Target, a DUF1642 domain-containing protein from Aerococcaceae: MGIFDLFKRKKNVKVEHENTQPTQVTEDFVGLKLSTNTLNVIEPTNEQINQAAEVAINAFDEFVLLEWRSQGGQFAFIQGIGFGTSYRLEYAPIGSQAGYAYVVEGVSLEDAQSYFFEFAEQHKVNFDASWQWQAIV

Starting antibody Fv, numbered sequentially along each chain: VH: EVQLVESGGGLVQPGRSLRLSCAASGFDFGVYIMHWVRQAPGKGLEWVSGIVSVDGITDYADSVKGRFTISRDNAKNSLYLQMNSLRAEDTALYYCAKAGPYYLAIGNALEYWGQGTLVTVSS VL: DIQMTQSPSSLSASVGDRVTITCRASQSIRFRLNWFQHKPGKAPKLLIYGANNLQSGVPSRFSGSGSGTDFTLTISSLQPEDFATYYCQQDGYGLIITFGQGTKLEIK

Predicted complex (target, then binder):
Amino acid sequence: MGIFDLFKRKKNVKVEHENTQPTQVTEDFVGLKLSTNTLNVIEPTNEQINQAAEVAINAFDEFVLLEWRSQGGQFAFIQGIGFGTSYRLEYAPIGSQAGYAYVVEGVSLEDAQSYFFEFAEQHKVNFDASWQWQAIV
Amino acid sequence: EVQLVESGGGLVQPGRSLRLSCAASGFDFGVYIMHWVRQAPGKGLEWVSGIVSVDGITDYADSVKGRFTISRDNAKNSLYLQMNSLRAEDTALYYCAKAGPYYLAIGNALEYWGQGTLVTVSS
Amino acid sequence: DIQMTQSPSSLSASVGDRVTITCRASQSIRFRLNWFQHKPGKAPKLLIYGANNLQSGVPSRFSGSGSGTDFTLTISSLQPEDFATYYCQQDGYGLIITFGQGTKLEIK
Repeated sequence: MGIFDLFKRKKNVKVEHENTQPTQVTEDFVGLKLSTNTLNVIEPTNEQINQAAEVAINAFDEFVLLEWRSQGGQFAFIQGIGFGTSYRLEYAPIGSQAGYAYVVEGVSLEDAQSYFFEFAEQHKVNFDASWQWQAIV
Repeated sequence: EVQLVESGGGLVQPGRSLRLSCAASGFDFGVYIMHWVRQAPGKGLEWVSGIVSVDGITDYADSVKGRFTISRDNAKNSLYLQMNSLRAEDTALYYCAKAGPYYLAIGNALEYWGQGTLVTVSS
Repeated sequence: DIQMTQSPSSLSASVGDRVTITCRASQSIRFRLNWFQHKPGKAPKLLIYGANNLQSGVPSRFSGSGSGTDFTLTISSLQPEDFATYYCQQDGYGLIITFGQGTKLEIK
């Protein structure tokens, strides 16, 4: 009940003013990074991830990006791209070939948030046969 | 610190070939989209080619398609442009440029550029 | 093919002036529009990405606006170091990039 009450306060979402590209890896971060069109947050909270997902689902080309980088330089990401009432999800596990990801479409907000939480905690997601490995450029 | 250093430019005759190289450092090269952009004397910027991976996710401007081949070697952090059947209109300063990661939804902004290598195609 | 048309092609202005440069796409590119500054003898420099996001290290007097087909770069108070050629660039269609023809900004 509590997290859905935040949906009614979209206009009050705090906008980060940092003048850095939200998805650039050249800043050499370690850990988890959340990016949207307006946010760039290192080590985001679950509430920040949920709020970003609630905003981004509503329009085309809005997105939620979670990137993870280990101290050893391993890298993975999951991204949700909004389609009005559903997400397209793109997931690249550690060691993925550049230009490719596992893709699934038509994902509800609730299911997308569950995948984002799984990635935030474990830096990987369990996915099924409906996800298709394909070029995403 | 991101650095891109182009090399391999020079004076060549029409119809000949030249290979440009770009040495990259300061970032995880393999996840980033790379481009070649050129500027002919007195002209504006013209995109030449882009590449995502070694498996042939590439594209080219119509003016160079079929003559130029972009490639990369991620183990060597290097980007290449093989230029065949060169013409006088290929005379330009050639820039190596780094875009964002291949997965960026916001687009493919060319964040970092090299200083360029000059190619002169002249009889 | 998407054409990018900048206006004006050249512009004279004084230090302290407010300057606007426009860029029009031949079809919608939503907000996938970037702005570059290019000075002789230097590499192009990214100013604005995604129509209105200021690149790190770029002074706050630069701003971008627009979506769809019509975009604007604004310099709120022109400084001596701002005299350069400015390019818009679309990146909304896969790997293909298109630059505008450039706008040369000269000191008056």

All structures and effects on binding described here were computed by structure prediction, and none was measured.

## Round 1

Heavy-chain F27R+I57R gave far weaker predicted binding than the starting design and was discarded. F27 in CDR-H1 had made no consistent target contact, while I57 in CDR-H2 had rested against target G99. No reliable pose emerged, so neither arginine's contacts could be read.

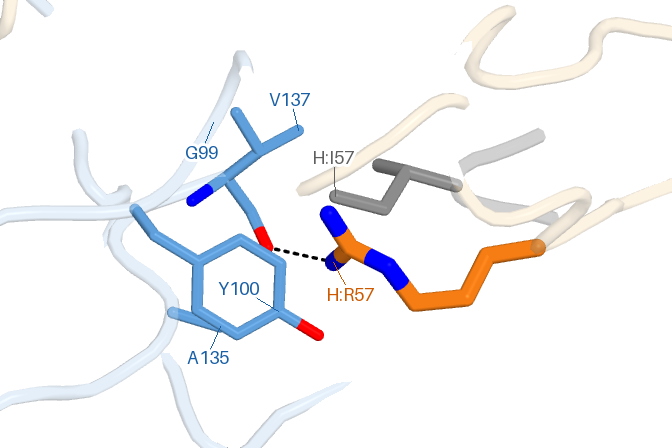
Heavy-chain I57R with target G99, Y100 and V137, showing the old side chain in gray, the new in orange and the target in blue. Dashes in these pictures mark polar contacts in a single prediction; the discussion ignores those that don't recur across predictions.

## Round 2

Against the starting design, heavy-chain Y102R lost heavily on predicted affinity and was dropped. This CDR-H3 tyrosine had packed against target F77, A98, G99, I136 and V137. Arginine left the pose uncertain, probably because a flexible, charged chain could not replace a ring on that nonpolar surface.

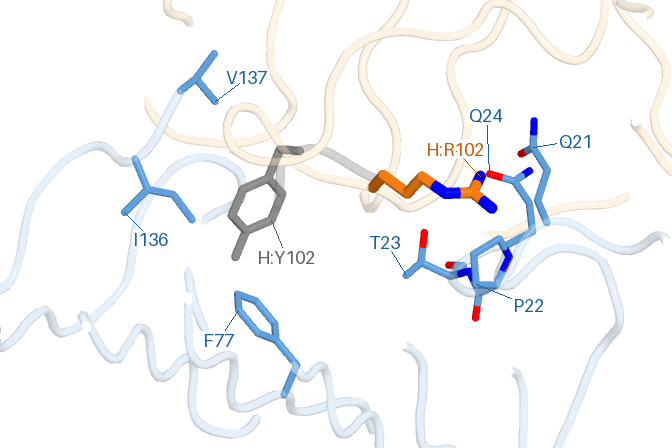
Heavy-chain Y102R, overlaid on the earlier pose, with target F77, I136 and V137.

## Round 3

The heavy-chain G30D+Y32D+I57R+A105L variant's predicted binding fell far below that of the starting design, which was retained. G30 had grazed target A98, Y32 had contacted target V25 and hydrogen-bonded to the T26 backbone, and I57 and A105 had met target G99 and F63, respectively. No dependable pose resulted, and the four effects could not be separated.

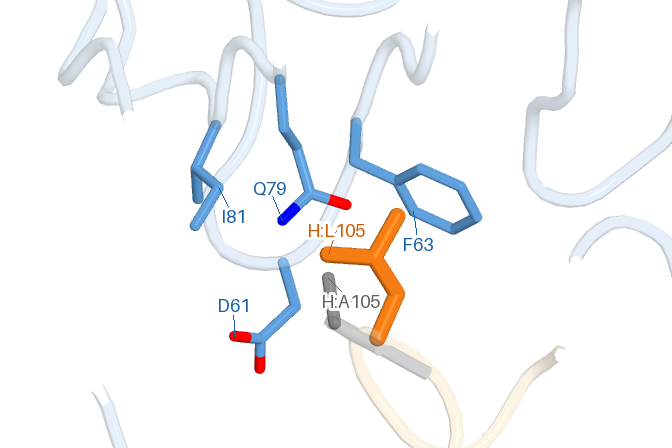
Heavy-chain A105L, overlaid on the earlier pose, with target D61 and F63.

## Round 4

When heavy-chain P101D+Y103F was introduced into CDR-H3, predicted binding dropped sharply, and the pair was rejected. P101 had only brushed target V25. Y103 had packed against target L65, E67, F75 and F77, hydrogen-bonding to E67 and, through its backbone, to Q79. The variant could not be placed reliably. Losing the tyrosine hydroxyl or the proline's rigidity may have contributed.

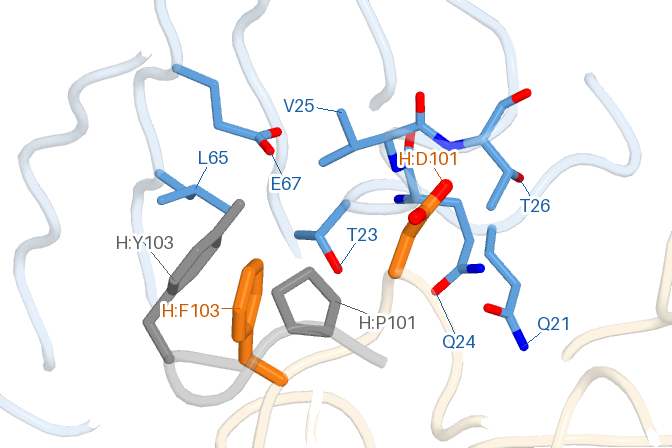
Heavy-chain P101D+Y103F, overlaid on the earlier pose, with target V25, L65 and E67.

## Round 5

Light-chain R30G was about equivalent to the starting design in predicted binding and was not adopted. The CDR-L1 arginine had formed a salt bridge with target D61, whereas glycine made no lasting contact and the pose shifted. The bridge therefore appeared dispensable.

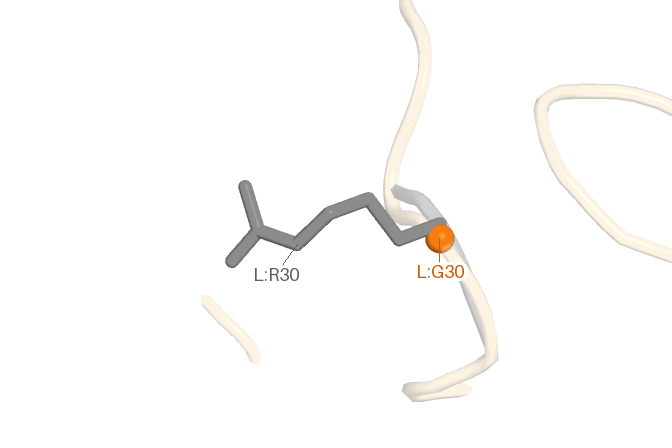
Light-chain R30G, with the old binder overlaid on the new pose and no target residue near enough to draw.

## Round 6

Against the starting design, heavy-chain F27Q+Y103L with light-chain F31H+Q55Y lost substantially on predicted affinity and was set aside. Heavy-chain Y103 lost its ring and hydroxyl, while F27 had no regular contact to lose. Light-chain F31 had packed against target D61, and light-chain Q55 had hydrogen-bonded to target Q21. No trustworthy pose remained, and no single change could be blamed.

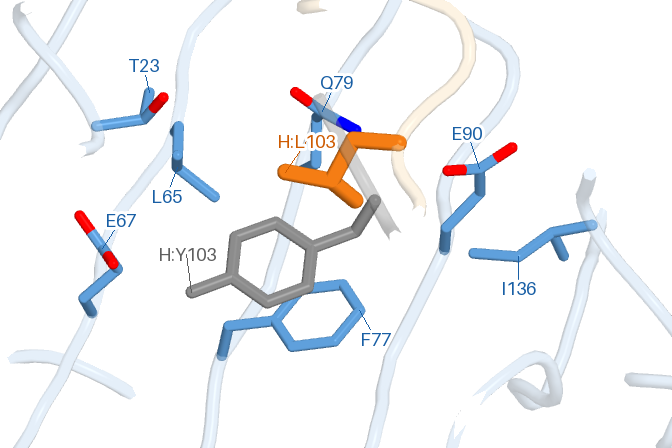
Heavy-chain Y103L, overlaid on the earlier pose, with target L65, E67 and F77.

## Round 7

With heavy-chain V31L and light-chain F31N, predicted binding outperformed the starting design, making this the best design so far. In a shifted pose, the CDR-H1 leucine packed against target F75, which valine had scarcely reached. The light-chain asparagine gave up the contact with target D61. Longer nonpolar reach toward F75 plausibly helped, as might removing a ring from beside an acid, but neither change was tested alone.

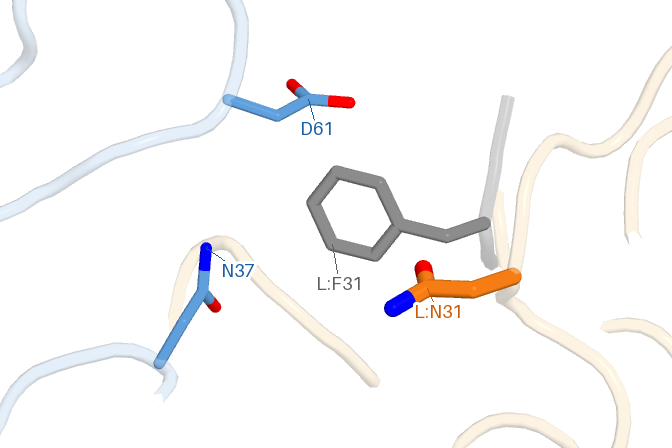
Light-chain F31N with target N37 and D61.

## Round 8

When heavy-chain I57V was added to the best design so far, predicted binding fell steeply, and isoleucine was kept. I57 had been packing against target G99 and Y100, and valine yielded no credible pose. The loss of just one carbon suggested that this contact depended on a close fit.

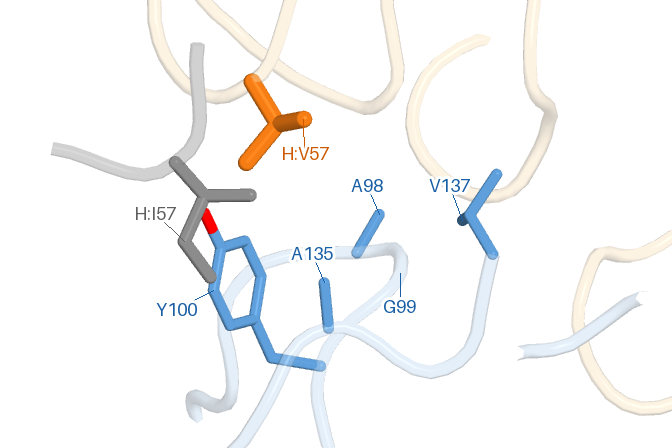
Heavy-chain I57V with target G99, Y100 and V137.

## Round 9

Heavy-chain L31Y+Y32R was far weaker in predicted binding than the best design so far and was discarded. L31 had packed against target F75, while Y32 by then only skimmed target V25 and E27. With the pose unresolved, it was unclear whether the added bulk or the added charge was responsible.

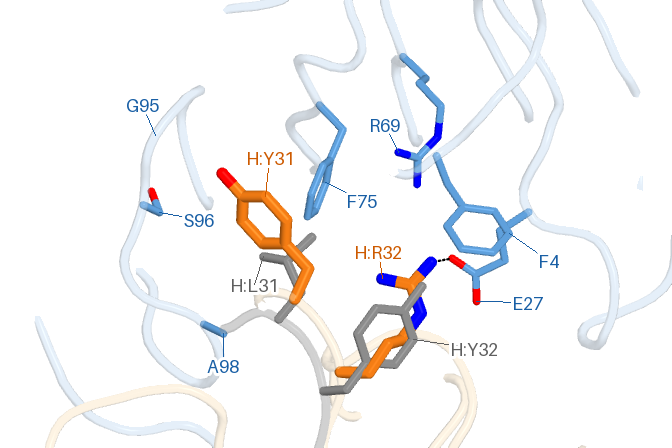
Heavy-chain L31Y+Y32R with target E27, R69 and F75.

## Round 10

Against the best design so far, heavy-chain D28L+I33F+P101A+Y103R lost by a wide margin on predicted affinity and was dropped. The changes removed the acid that paired with target R69 and the tyrosine lying against target L65, E67, F75 and F77. I33 had made no stable contact, and P101 only marginal ones with target Q24 and V25. No reliable pose was available to separate the causes.

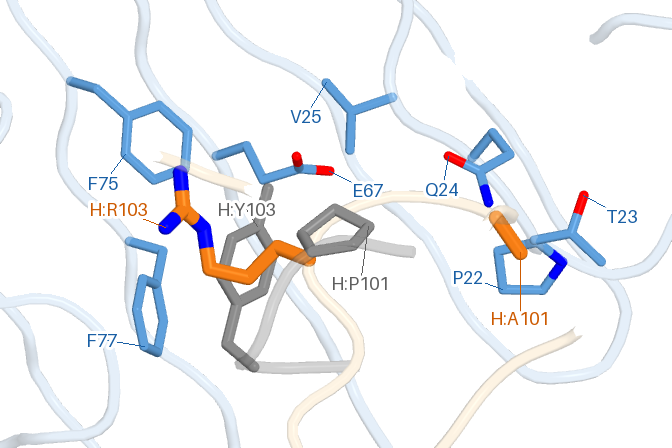
Heavy-chain P101A+Y103R, overlaid on the earlier pose, with target V25, E67 and F77.

## Round 11

The heavy-chain L31V+Y103H variant's predicted binding greatly underperformed the best design so far, which was retained. Both replaced residues had packed against target F75, and the new pose was uncertain. Valine had been tolerated in the starting design, so the likelier cause was histidine, which is smaller than tyrosine and may not have reached target E67.

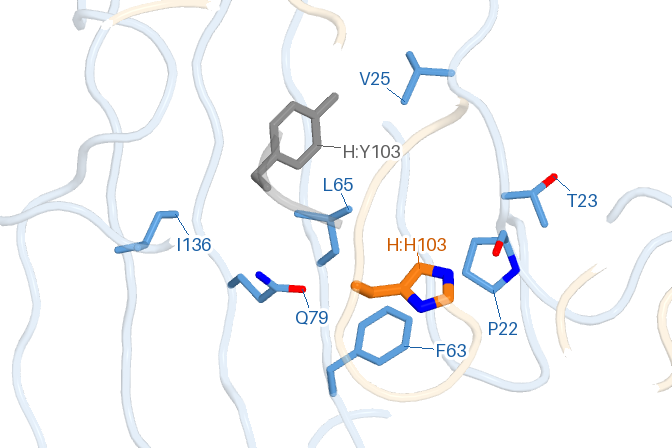
Heavy-chain Y103H, overlaid on the earlier pose, with target F63, L65 and Q79.

## Round 12

When heavy-chain L31Q was made, predicted binding went down relative to the best design so far, and leucine stayed. In a different pose, glutamine still contacted target F75, hydrogen-bonded to its backbone and reached target G95. The added bond apparently did not compensate for placing a polar amide against an aromatic ring.

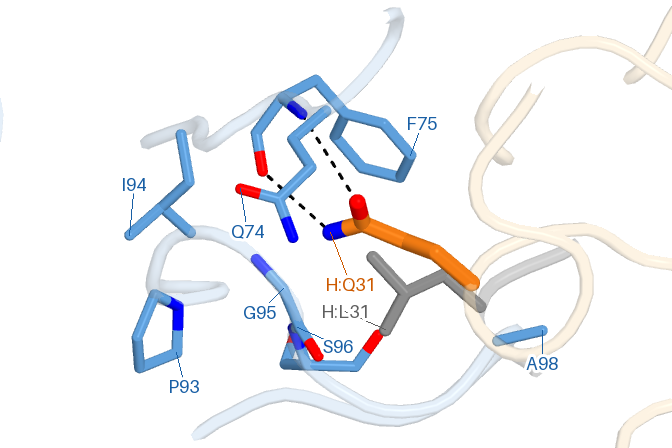
Heavy-chain L31Q with target F75 and G95, the old binder overlaid on the new pose.

## Round 13

Heavy-chain F27R gave stronger predicted binding than the best design so far and replaced it. Phenylalanine had made no persistent contact, whereas arginine, in a shifted pose, packed against target D28 and formed a salt bridge with it. A long, positive side chain evidently suited this acidic loop, which pointed to heavy-chain I57R as the likelier liability in round 1.

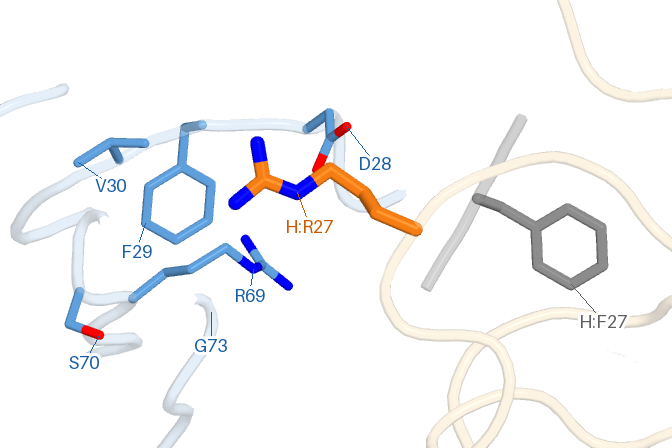
Heavy-chain F27R with target D28, V30 and R69, the old binder overlaid on the new pose.

## Round 14

Against the best design so far, heavy-chain I57R+A105L lost heavily on predicted affinity and was rejected. Arginine traded packing against target G99 and Y100 for a hydrogen bond to the target V137 backbone. Leucine reached target F63, which alanine had ceased to contact. The pose shifted, and heavy-chain V52 lost its contact with target A98. Disrupted CDR-H2 packing probably outweighed the new contacts.

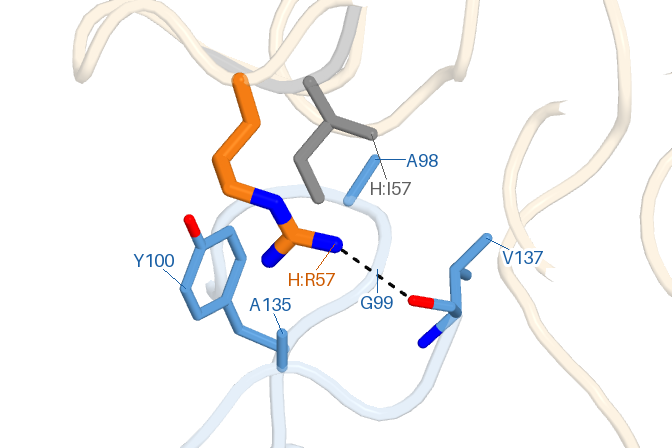
Heavy-chain I57R with target A98, G99, Y100 and V137.

## Round 15

The heavy-chain L31V+I57S variant's predicted binding fell well short of the best design so far, and both changes were discarded. They shortened the side chains that had met target F75 and target G99 and Y100, respectively, and no dependable pose emerged. This agreed with round 8, although serine's effect was not isolated.

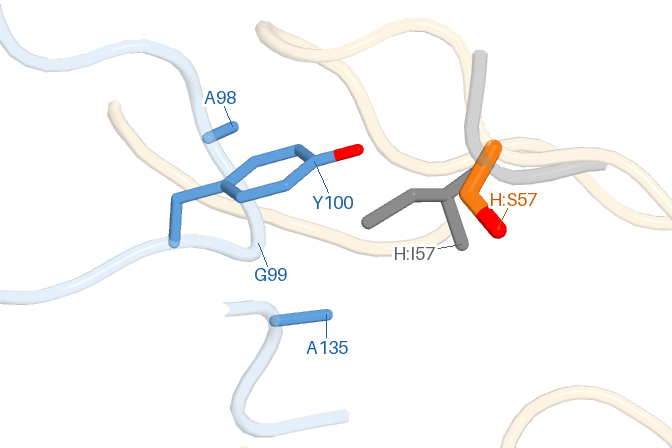
Heavy-chain I57S, overlaid on the earlier pose, with target G99 and Y100.

## Round 16

When heavy-chain S53G+A105L+I106F and light-chain S56P were introduced, predicted binding rose above the best design so far, and all four were kept. Heavy-chain S53 had packed against target Q97 and A98, whereas glycine only grazed A98. In place of two residues without consistent contacts, heavy-chain L105 packed against target D61 and F63, and heavy-chain F106 hydrogen-bonded through its backbone to target Q24. Light-chain position 56 remained without steady contact.

The pose shifted, and new hydrogen bonds joined heavy-chain Y32 and Y102 to the backbones of target T26 and Y100, respectively, and light-chain N31 to target D61. No single change could be credited, but leucine's presence at heavy-chain 105 further implicated I57R in round 14.

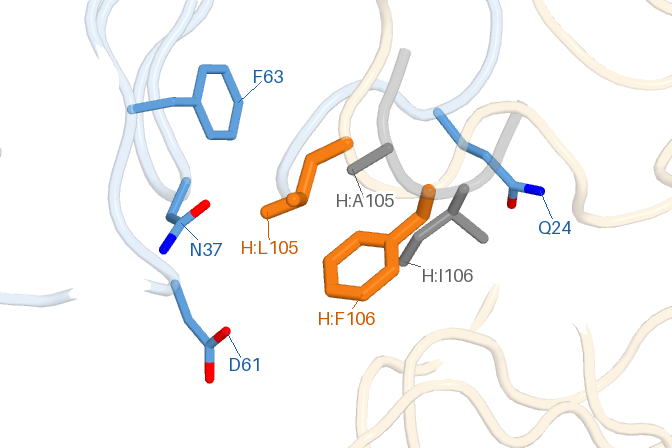
Heavy-chain A105L+I106F with target Q24, D61 and F63.

## Final design and target preferences

The round 16 design was the best overall, with a confidently modelled interface and far stronger predicted binding than the start. It carried heavy-chain F27R+V31L+S53G+A105L+I106F and light-chain F31N+S56P.

Final sequence: VH: EVQLVESGGGLVQPGRSLRLSCAASGRDFGLYIMHWVRQAPGKGLEWVSGIVGVDGITDYADSVKGRFTISRDNAKNSLYLQMNSLRAEDTALYYCAKAGPYYLLFGNALEYWGQGTLVTVSS VL: DIQMTQSPSSLSASVGDRVTITCRASQSIRNRLNWFQHKPGKAPKLLIYGANNLQPGVPSRFSGSGSGTDFTLTISSLQPEDFATYYCQQDGYGLIITFGQGTKLEIK

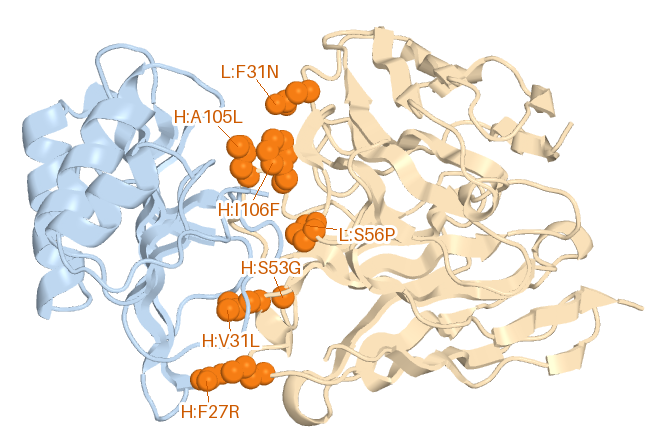
The final complex, with the target in pale blue, the binder in pale orange and side chains that differ from the start as orange spheres.

The predictions favored two CDR-H3 tyrosines at the core: heavy-chain Y102 against target F77, A98, G99, I136 and V137, and heavy-chain Y103 against target L65, F75 and F77 with a hydrogen bond to E67. Every variant replacing either fared far worse, although Y103 was never changed alone. Around them, the predictions favored aliphatic side chains: heavy-chain I57 at target G99 and Y100, L31 at target F75 and, less certainly, L105 at target F63.

Among charged residues, they favored heavy-chain R27 beside target D28, although only its packing persisted in the final model. Heavy-chain D28 kept its salt bridge to target R69 despite lying near the like-charged target D28, while light-chain R30's bridge to target D61 appeared optional. The predictions argued against shortening or charging heavy-chain I57, replacing either core tyrosine, and exchanging nonpolar packing for a lone hydrogen bond.